# Fitting a minibinder to the GLD domain of an Arf-GAP

Target sequence: RSVPELKVGIVGNLASGKSALVHRYLTGTYVQEESPEGGRFKKEIVVDGQSYLLLIRDEGGPPEAQFAMWVDAVIFVFSLEDEISFQTVYHYYSRLANYRNTSEIPMVLVGTQDAISGSNPRVIDDSRARKLSNDLKRCTYYETCATYGLNVERVFQDVAQKIVATRKKQQLSIG

Starting binder sequence: QIAELLDRIEADPEMQRLFEEFAREFDFDPNGRAYFDDDDDDGRTYSIEDMMKLFAAWLKRNQ

A model of the two together, with the target as the first chain:
Amino acid sequence: RSVPELKVGIVGNLASGKSALVHRYLTGTYVQEESPEGGRFKKEIVVDGQSYLLLIRDEGGPPEAQFAMWVDAVIFVFSLEDEISFQTVYHYYSRLANYRNTSEIPMVLVGTQDAISGSNPRVIDDSRARKLSNDLKRCTYYETCATYGLNVERVFQDVAQKIVATRKKQQLSIG
Amino acid sequence: QIAELLDRIEADPEMQRLFEEFAREFDFDPNGRAYFDDDDDDGRTYSIEDMMKLFAAWLKRNQ
Repeated sequence: RSVPELKVGIVGNLASGKSALVHRYLTGTYVQEESPEGGRFKKEIVVDGQSYLLLIRDEGGPPEAQFAMWVDAVIFVFSLEDEISFQTVYHYYSRLANYRNTSEIPMVLVGTQDAISGSNPRVIDDSRARKLSNDLKRCTYYETCATYGLNVERVFQDVAQKIVATRKKQQLSIG
Repeated sequence: QIAELLDRIEADPEMQRLFEEFAREFDFDPNGRAYFDDDDDDGRTYSIEDMMKLFAAWLKRNQ
């Protein structure tokens, strides 16, 4: 048996920037394309000095039962520049909550802004993003820029750490 | 201001290189990330605005 696996699902609509976020994390490069069908990916990660295989599922649509039962943690992604992508996070959270008790799963919220310039203004202000984070059980909120790699590694490291911490907490409560 | 710094990053390849260097140092240095490790009951955010303020300070120190 090799390294233990951490299962992370990533959800958001085609305008969210989620596929570019995943691509940047996997390759260290930026590609301005979103994948309608999503994908499944793997990357080795170290958490607390131990190696894990991070299984990443870029989900092409709303979370359904199979996705919901597969994940150890979920990253919700919207674009800071796109209102519909922001509203979609509320819908996808509601869909996930139909299948899982969301207090049992680590969650991370990501607002993307991949175009770094003053000519491409942000439409989701800080107070709105903070409210969404609070509505999603006060999950940790990151803003990312896949173009330059800002916060990209931190998002995936944090969600992996949260899964590991949850497993350790469950192990201690058994003793 | 933040908008002016963003425009400089967009326009200047050397600034882009420095920003990527800053981003890598920030993301891969847990000891250097204490600025955002403050646990707050309000769900503290890691915003681009905060990161631009840190980048501006980082540039001055690396002059």

The target is the GLD domain of Xenopus laevis Arf-GAP with GTPase, ANK repeat and PH domain-containing protein 1. The binder has 63 residues, so any higher residue number belongs to the target. Its helix 1 lies against the target's Ile116–Gly118 loop, and helix 2 covers Tyr148–Arg154. A long binder loop and the start of helix 3 meet the target strand at Tyr141–Glu143.

All structures and binding effects here are computed, not measured. Each step mutates the baseline, meaning the best binder so far.

## The target strand and the backbone around Asn151

Problem 1. Is predicted binding impaired by E20L+Y46W?

Solution. Yes, it is impaired, and the binder cannot be placed with confidence. Leucine cannot keep the salt bridge from binder Glu20 to target Arg24, and tryptophan adds bulk where binder Tyr46 rests on target Tyr142. Either change could be responsible.

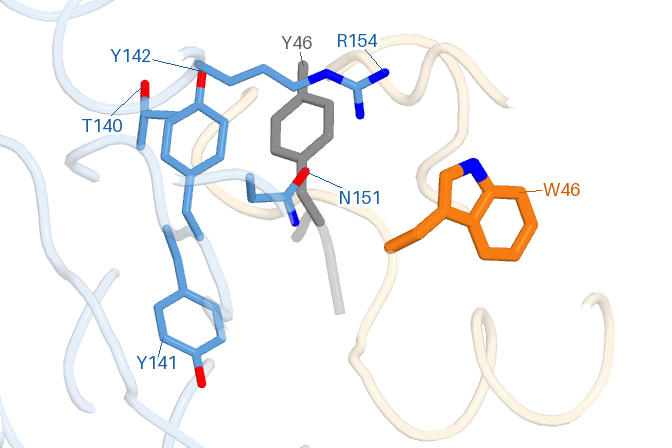
Y46W is shown near target Tyr142, Asn151 and Arg154, with the old side chain gray, the new one orange and target residues blue. Dashes in these pictures mark polar contacts in a single prediction; the text goes by what most predictions agree on, which may be fewer bonds.

Problem 2. Does the D7H+F26E+D37W variant enhance modelled binding?

Solution. No, it reduces it, leaving no reliable pose. In the baseline, binder Asp7 hydrogen-bonds to the backbone of target Gly118, binder Phe26 leans on Arg154, and binder Asp37 has no steady partner. Disturbing the first two is a plausible cause.

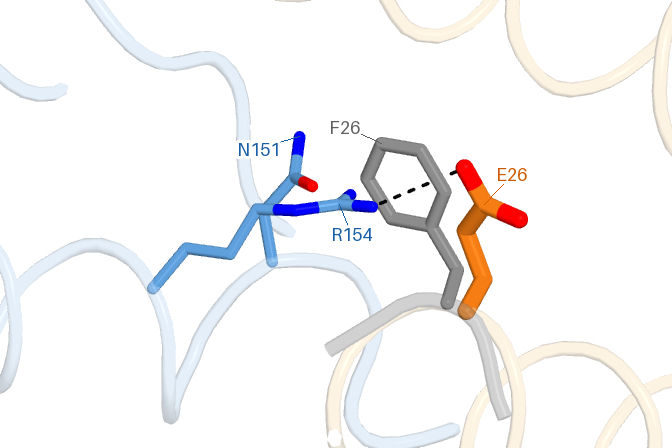
F26E is shown with target Asn151 and Arg154.

Problem 3. With G43T+Y46D, is predicted binding tightened or loosened?

Solution. Probably loosened, and the binder's position becomes uncertain. Aspartate removes the binder ring that meets target Tyr142. Binder Gly43 only grazes Arg138, but threonine may restrict the shapes its loop can take.

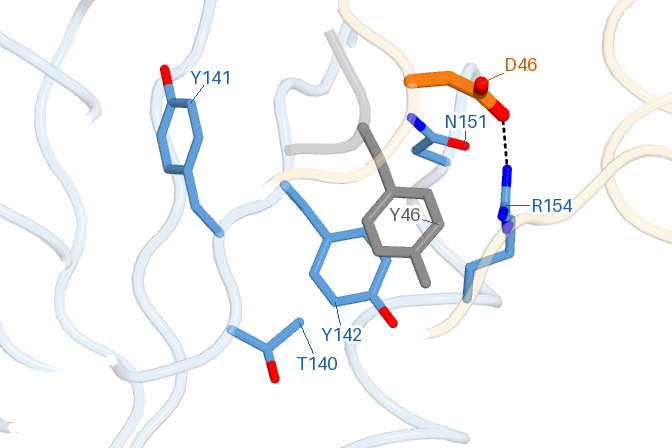
Y46D is shown with target Tyr141, Tyr142 and Asn151.

Problem 4. Is D27E+Y46A likely to be harmful to binding?

Solution. No, it is predicted to be highly beneficial, and it becomes the baseline. Binder Glu27 keeps the hydrogen bonds to the backbone of target Asn151 and Val152, and bonds to that of Arg154 instead of Glu153. Binder Ala46 gives up the Tyr142 packing and the backbone bond to Glu143. The salt bridge to target Arg24 also goes, as does packing by binder Phe26 and Phe28. A better seat for residue 27 may outweigh these losses, but neither mutation is tested alone.

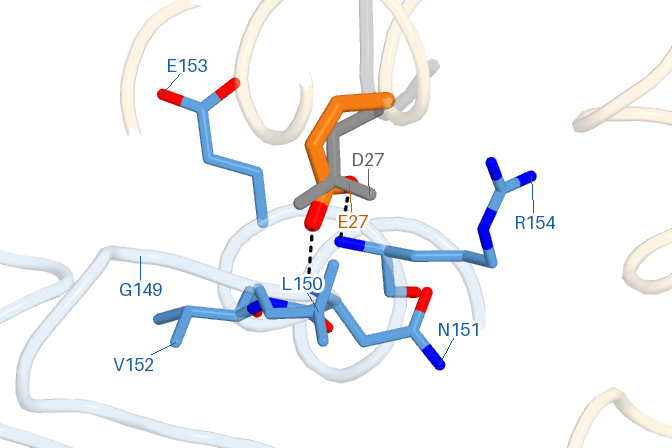
D27E is shown beside target residues Gly149 through Arg154.

Problem 5. Is computed binding impaired by L6K+E10H+E27D?

Solution. Yes, severely, and no dependable pose emerges. In the baseline, binder Leu6 covers target Ile116–Gly118, Glu10 hydrogen-bonds to Ser117, and Glu27 holds the backbone around Asn151. Separate patches change together, so this step alone cannot assign the blame.

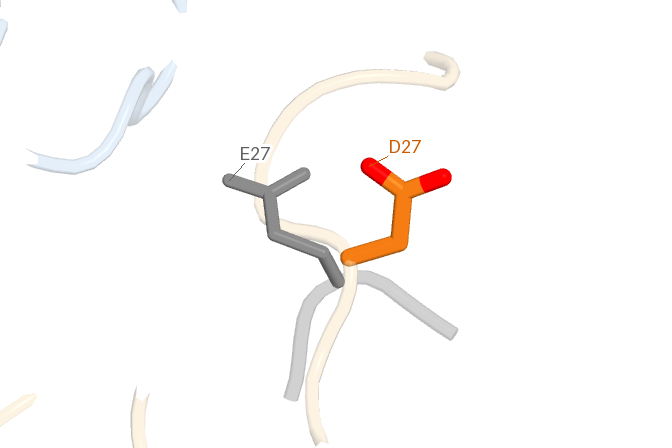
E27D is shown with the previous binder overlaid on the new pose.

Problem 6. Does the A23M+E27V+T45D+A46H variant enhance predicted binding?

Solution. No, it greatly reduces it, and the complex is poorly defined. Valine cannot make the side-chain hydrogen bonds of binder Glu27, a likely cost. The other mutations could crowd binder Ala23's place on target Leu150, disturb Thr45's bond to the Tyr141 backbone, or add unwelcome bulk at position 46.

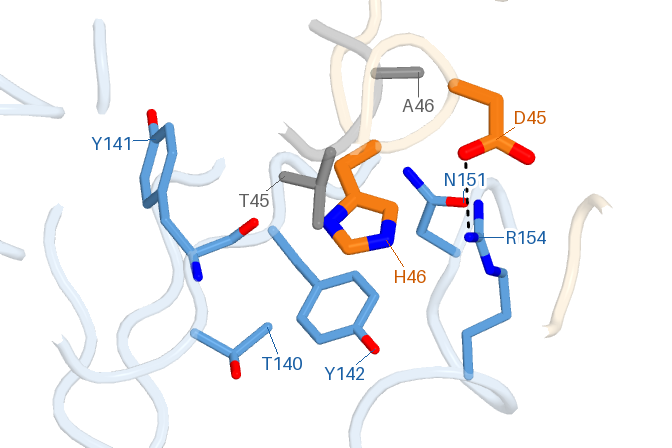
A46H and T45D are shown with target Thr140, Tyr141 and Tyr142.

## Around target Leu150 and Arg154

Problem 7. With Q16Y+F36D+M51S, is modelled binding tightened or loosened?

Solution. Much loosened, by the look of it, with no trustworthy placement. In the baseline, binder Gln16 meets target Tyr148, Phe36 lies against Arg154 and Asp158, and Met51 covers Leu150 and Asn151. Swapping phenylalanine and methionine for small polar residues probably strips away useful packing.

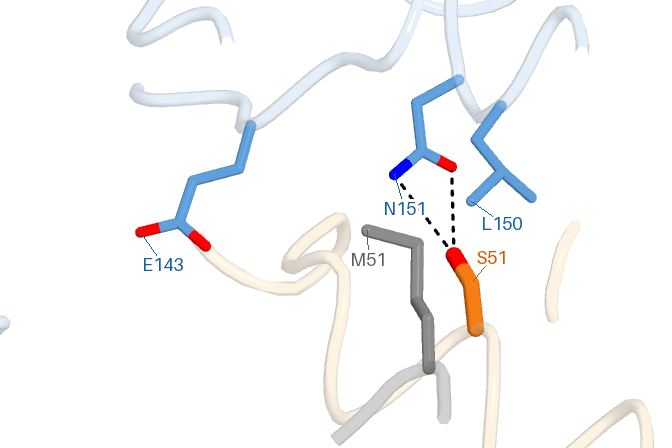
M51S is shown with target Glu143, Leu150 and Asn151.

Problem 8. Is E10H+F36E likely to be harmful to binding?

Solution. Yes, it is predicted to be very harmful, and the pose is unresolved. The binder gives up Glu10, a hydrogen-bond partner of target Ser117. As in step 7, an acid also replaces binder Phe36, which may both remove packing and repel target Asp158.

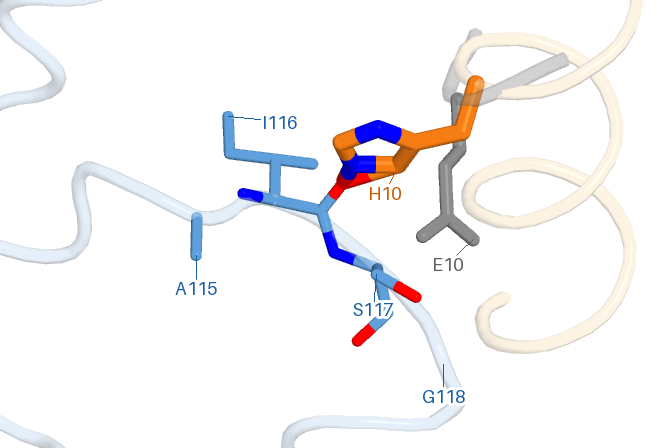
E10H is shown beside target Ala115 through Gly118.

Problem 9. Is predicted binding impaired by E27M+G32Y+R44Q+I48S?

Solution. Yes, heavily, with no clear docking position. Methionine lacks the oxygens through which binder Glu27 holds the target backbone, and serine offers less surface than binder Ile48 to target Glu143. Tyrosine might also distort the loop where binder Gly32 bonds to Arg154, while binder Arg44, which only brushes Arg130, has little contact to lose.

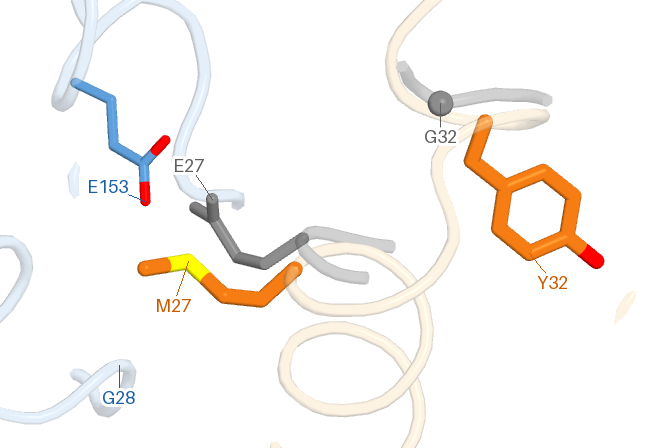
E27M and G32Y are shown with target Gly28 and Glu153, the previous binder overlaid on the new pose.

## Helix 1 and the target's Ile116 loop

Problem 10. Does the L6K+E10H+F19M+E49D variant enhance computed binding?

Solution. Yes, it enhances it, and all four mutations carry forward. Binder Lys6 still lies on target Ile116 and Ser117, presumably through its hydrocarbon stem. Flexible Met19 reaches Leu150 as well as Tyr148, which may help. Binder His10 loses the Ser117 hydrogen bond, Ile9 leaves Ile116, and Asp49 has no lasting contact.

L6K and E10H are thus acceptable in this setting. That points toward E27D in step 5 and F36E in step 8 as the damaging changes, though it does not prove it.

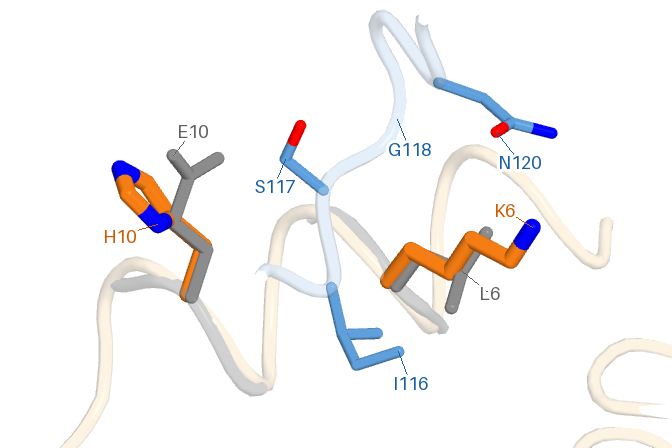
L6K and E10H are shown with target Ile116, Ser117 and Gly118.

Problem 11. With A3E+N31V+G32A, is predicted binding tightened or loosened?

Solution. Loosened, it appears. Binder Ala3 sits against target Gly118, whereas Glu3 only skims that loop. Binder positions 31 and 32 lose their light touch on Arg154, and binder Arg33 moves close to that like charge. Poorer packing and repulsion may both contribute.

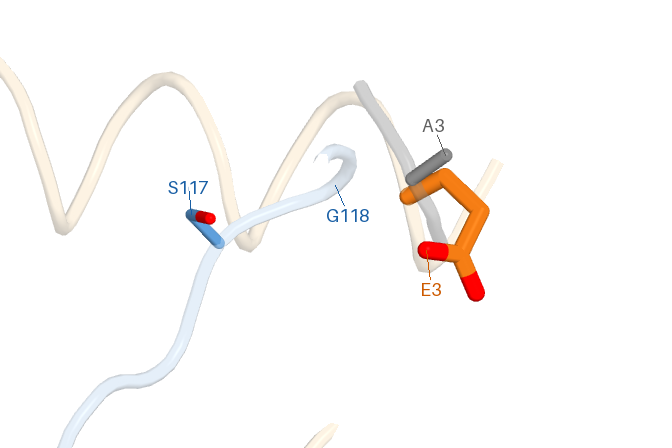
A3E is shown with target Ser117 and Gly118.

Problem 12. Is A3S+K6S+G32Y likely to be harmful to binding?

Solution. Yes, harm is predicted. Binder Ser3 leaves target Gly118, the short Ser6 keeps Ile116 but not Ser117, and Tyr32 finds no steady partner. Binder Asp7 also loses its bond to Gly118, suggesting a less secure helix 1, and Arg33 again approaches target Arg154.

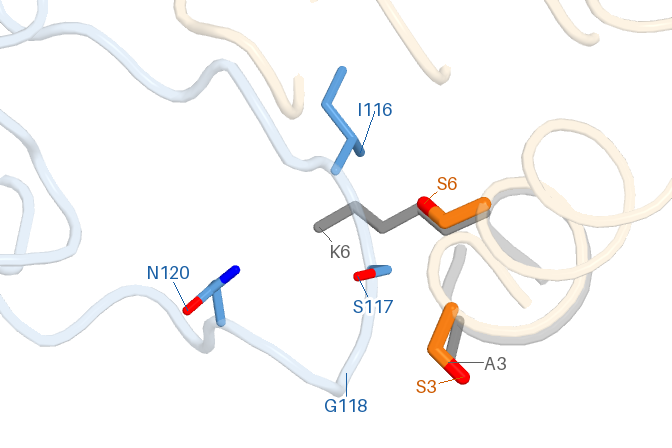
K6S and A3S are shown with target Ile116, Ser117 and Gly118.

Problem 13. Is modelled binding impaired by K6V+Q16V?

Solution. Yes, greatly. Binder Val6 still meets target Ile116 and Ser117, and Val16 still meets Tyr148, so their own contacts do not explain the drop. Elsewhere, the Asp7–Gly118 bond and Met19–Leu150 packing vanish, though other contacts form. Valine branches close to the backbone and suits helices poorly, which may matter at both sites.

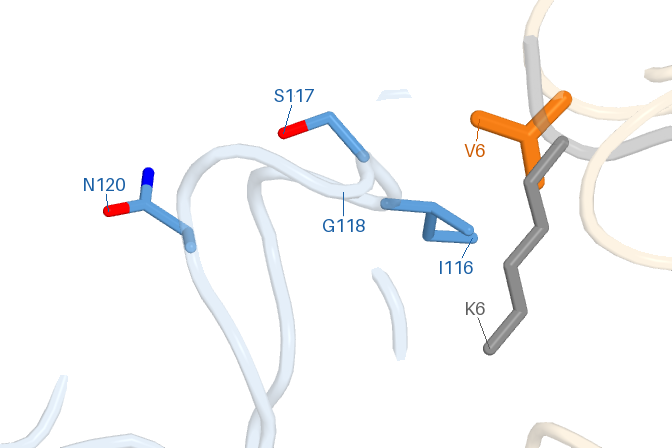
K6V is shown with target Ile116, Ser117, Gly118 and Asn120.

## The target's Tyr148–Asn151 loop and its neighbours

Problem 14. Does the E20R+E27N+P30D variant enhance predicted binding?

Solution. Yes, it enhances it, and this variant is the new baseline. Binder Asn27 hydrogen-bonds to the backbone of target Gly149 and Asn151, while its own backbone bonds to Arg154. An amide can donate as well as accept hydrogen bonds, which may suit this loop better than an acid does. Binder Arg20 stays on Tyr148, and Asp30 makes no stable contact. Binder Phe26 gains Leu150 and Asn151 and Ile9 regains Ile116, although Met19 leaves Leu150. The credit belongs to the mutations as a set.

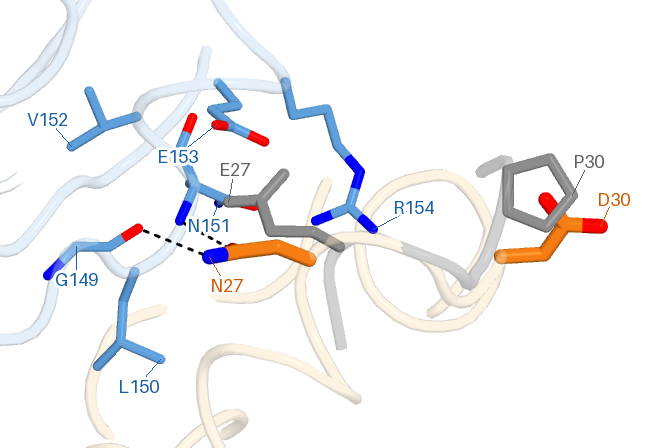
E27N and P30D are shown beside target Gly149 through Arg154.

Problem 15. With K6W+I9Y+D40T+G43D, is computed binding tightened or loosened?

Solution. Sharply loosened, by the look of it. Binder Ile9 bridges target Ile116 and Tyr148, but Tyr9 holds neither, and Trp6 takes over those partners. Binder Gln16 comes off Tyr148 and Phe26 off Leu150, suggesting that the large rings shift the helices. Binder positions 40 and 43 have no steady contact before or after.

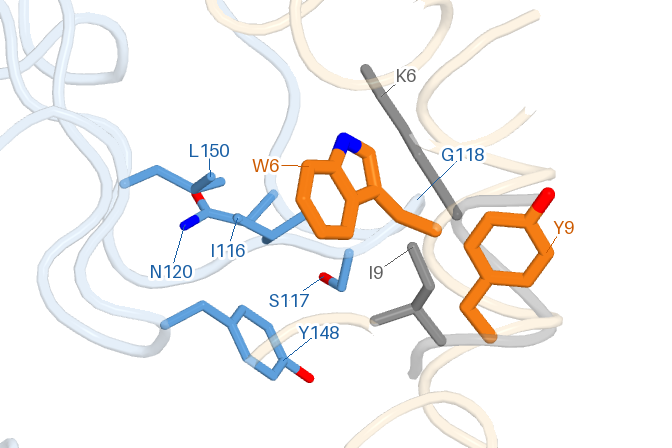
K6W and I9Y are shown with target Ile116, Ser117, Tyr148 and Leu150.

Problem 16. Is I9V+A11D+N27E likely to be harmful to binding?

Solution. Yes, it is expected to be harmful. Binder Val9 keeps the partners of Ile9, and position 11 stays out of contact. Binder Glu27 bonds to the backbone of target Val152 instead of Gly149, while Phe26 loses Leu150 and Asn151. This undoes gains from step 14 and supports asparagine at position 27, without isolating it.

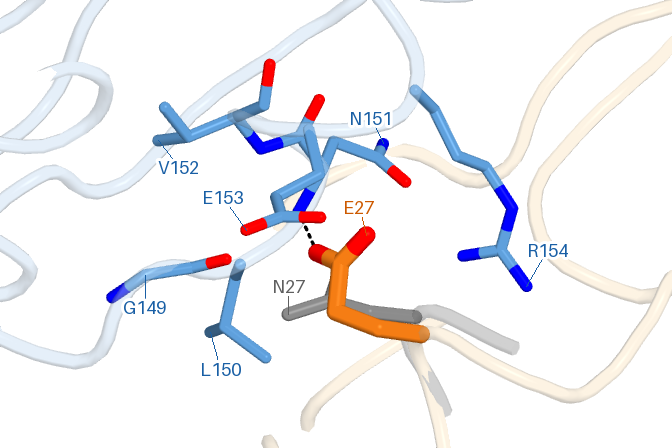
N27E is shown beside target Gly149 through Arg154.

Problem 17. Is predicted binding impaired by F26E+R44E+M51F+M52Y?

Solution. Yes, badly, and no convincing pose remains. R44E might be expected to relieve repulsion from target Arg130, but any benefit is hidden. Binder Phe26 and Met51 both cover Leu150 and Asn151, and Met52 lightly touches Ile116 and Leu150. Putting a charge and rigid rings into this cluster probably disrupts it.

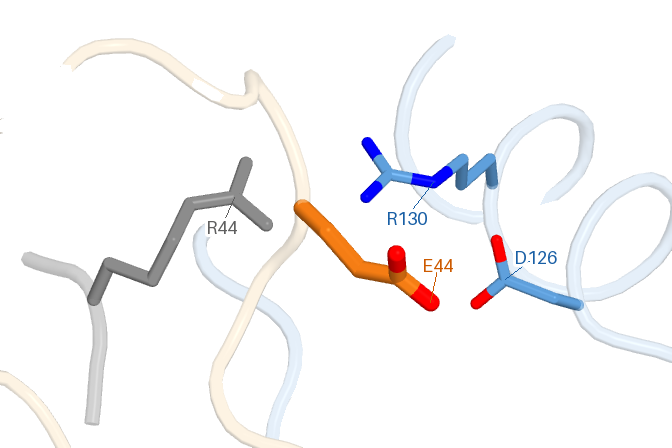
R44E is shown with target Asp126 and Arg130, the previous binder overlaid on the new pose.

## The whole interface

The best design comes from step 14 and is predicted to bind far better than the start. Its net mutations are L6K+E10H+F19M+E20R+D27N+P30D+Y46A+E49D.

Final binder sequence: QIAELKDRIHADPEMQRLMREFAREFNFDDNGRAYFDDDDDDGRTASIDDMMKLFAAWLKRNQ

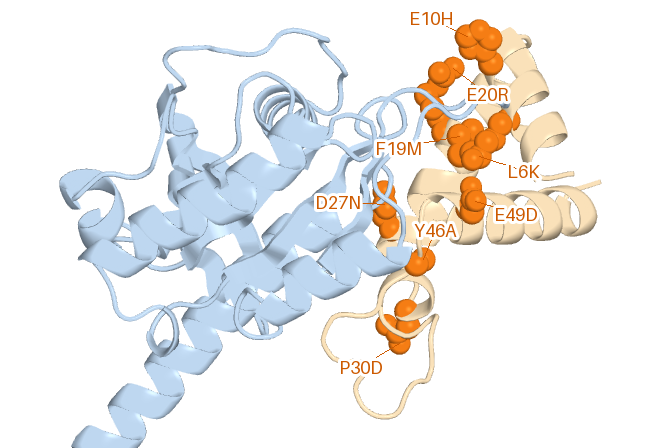
The final complex is shown with the target pale blue, the binder pale orange and side chains that differ from the start as orange spheres.

The predictions favor a binder that closely covers target Ile116, Tyr148 and Leu150. That means a long stem such as lysine at binder position 6, isoleucine at 9, and flexible side chains at 16, 19 and 20 around Tyr148. Nonpolar Phe22, Ala23, Phe26 and Met51 surround Leu150.

They also favor hydrogen bonds to exposed target backbone, from binder Asp7 to Gly118, Thr45 to Tyr141, and Asn27 to Gly149 and Asn151. At position 27, designs with asparagine fare best, followed by glutamate. Along the target strand, binder Ile48 holds Glu143, and alanine is enough at 46.

The changes to avoid are nonpolar residues at binder position 27, acids in place of Phe26 or Phe36, large rings at 6 and 9, valines at 6 and 16, and serine or phenylalanine at 51. Each comes from a combined change, so each is a predicted tendency rather than an isolated effect.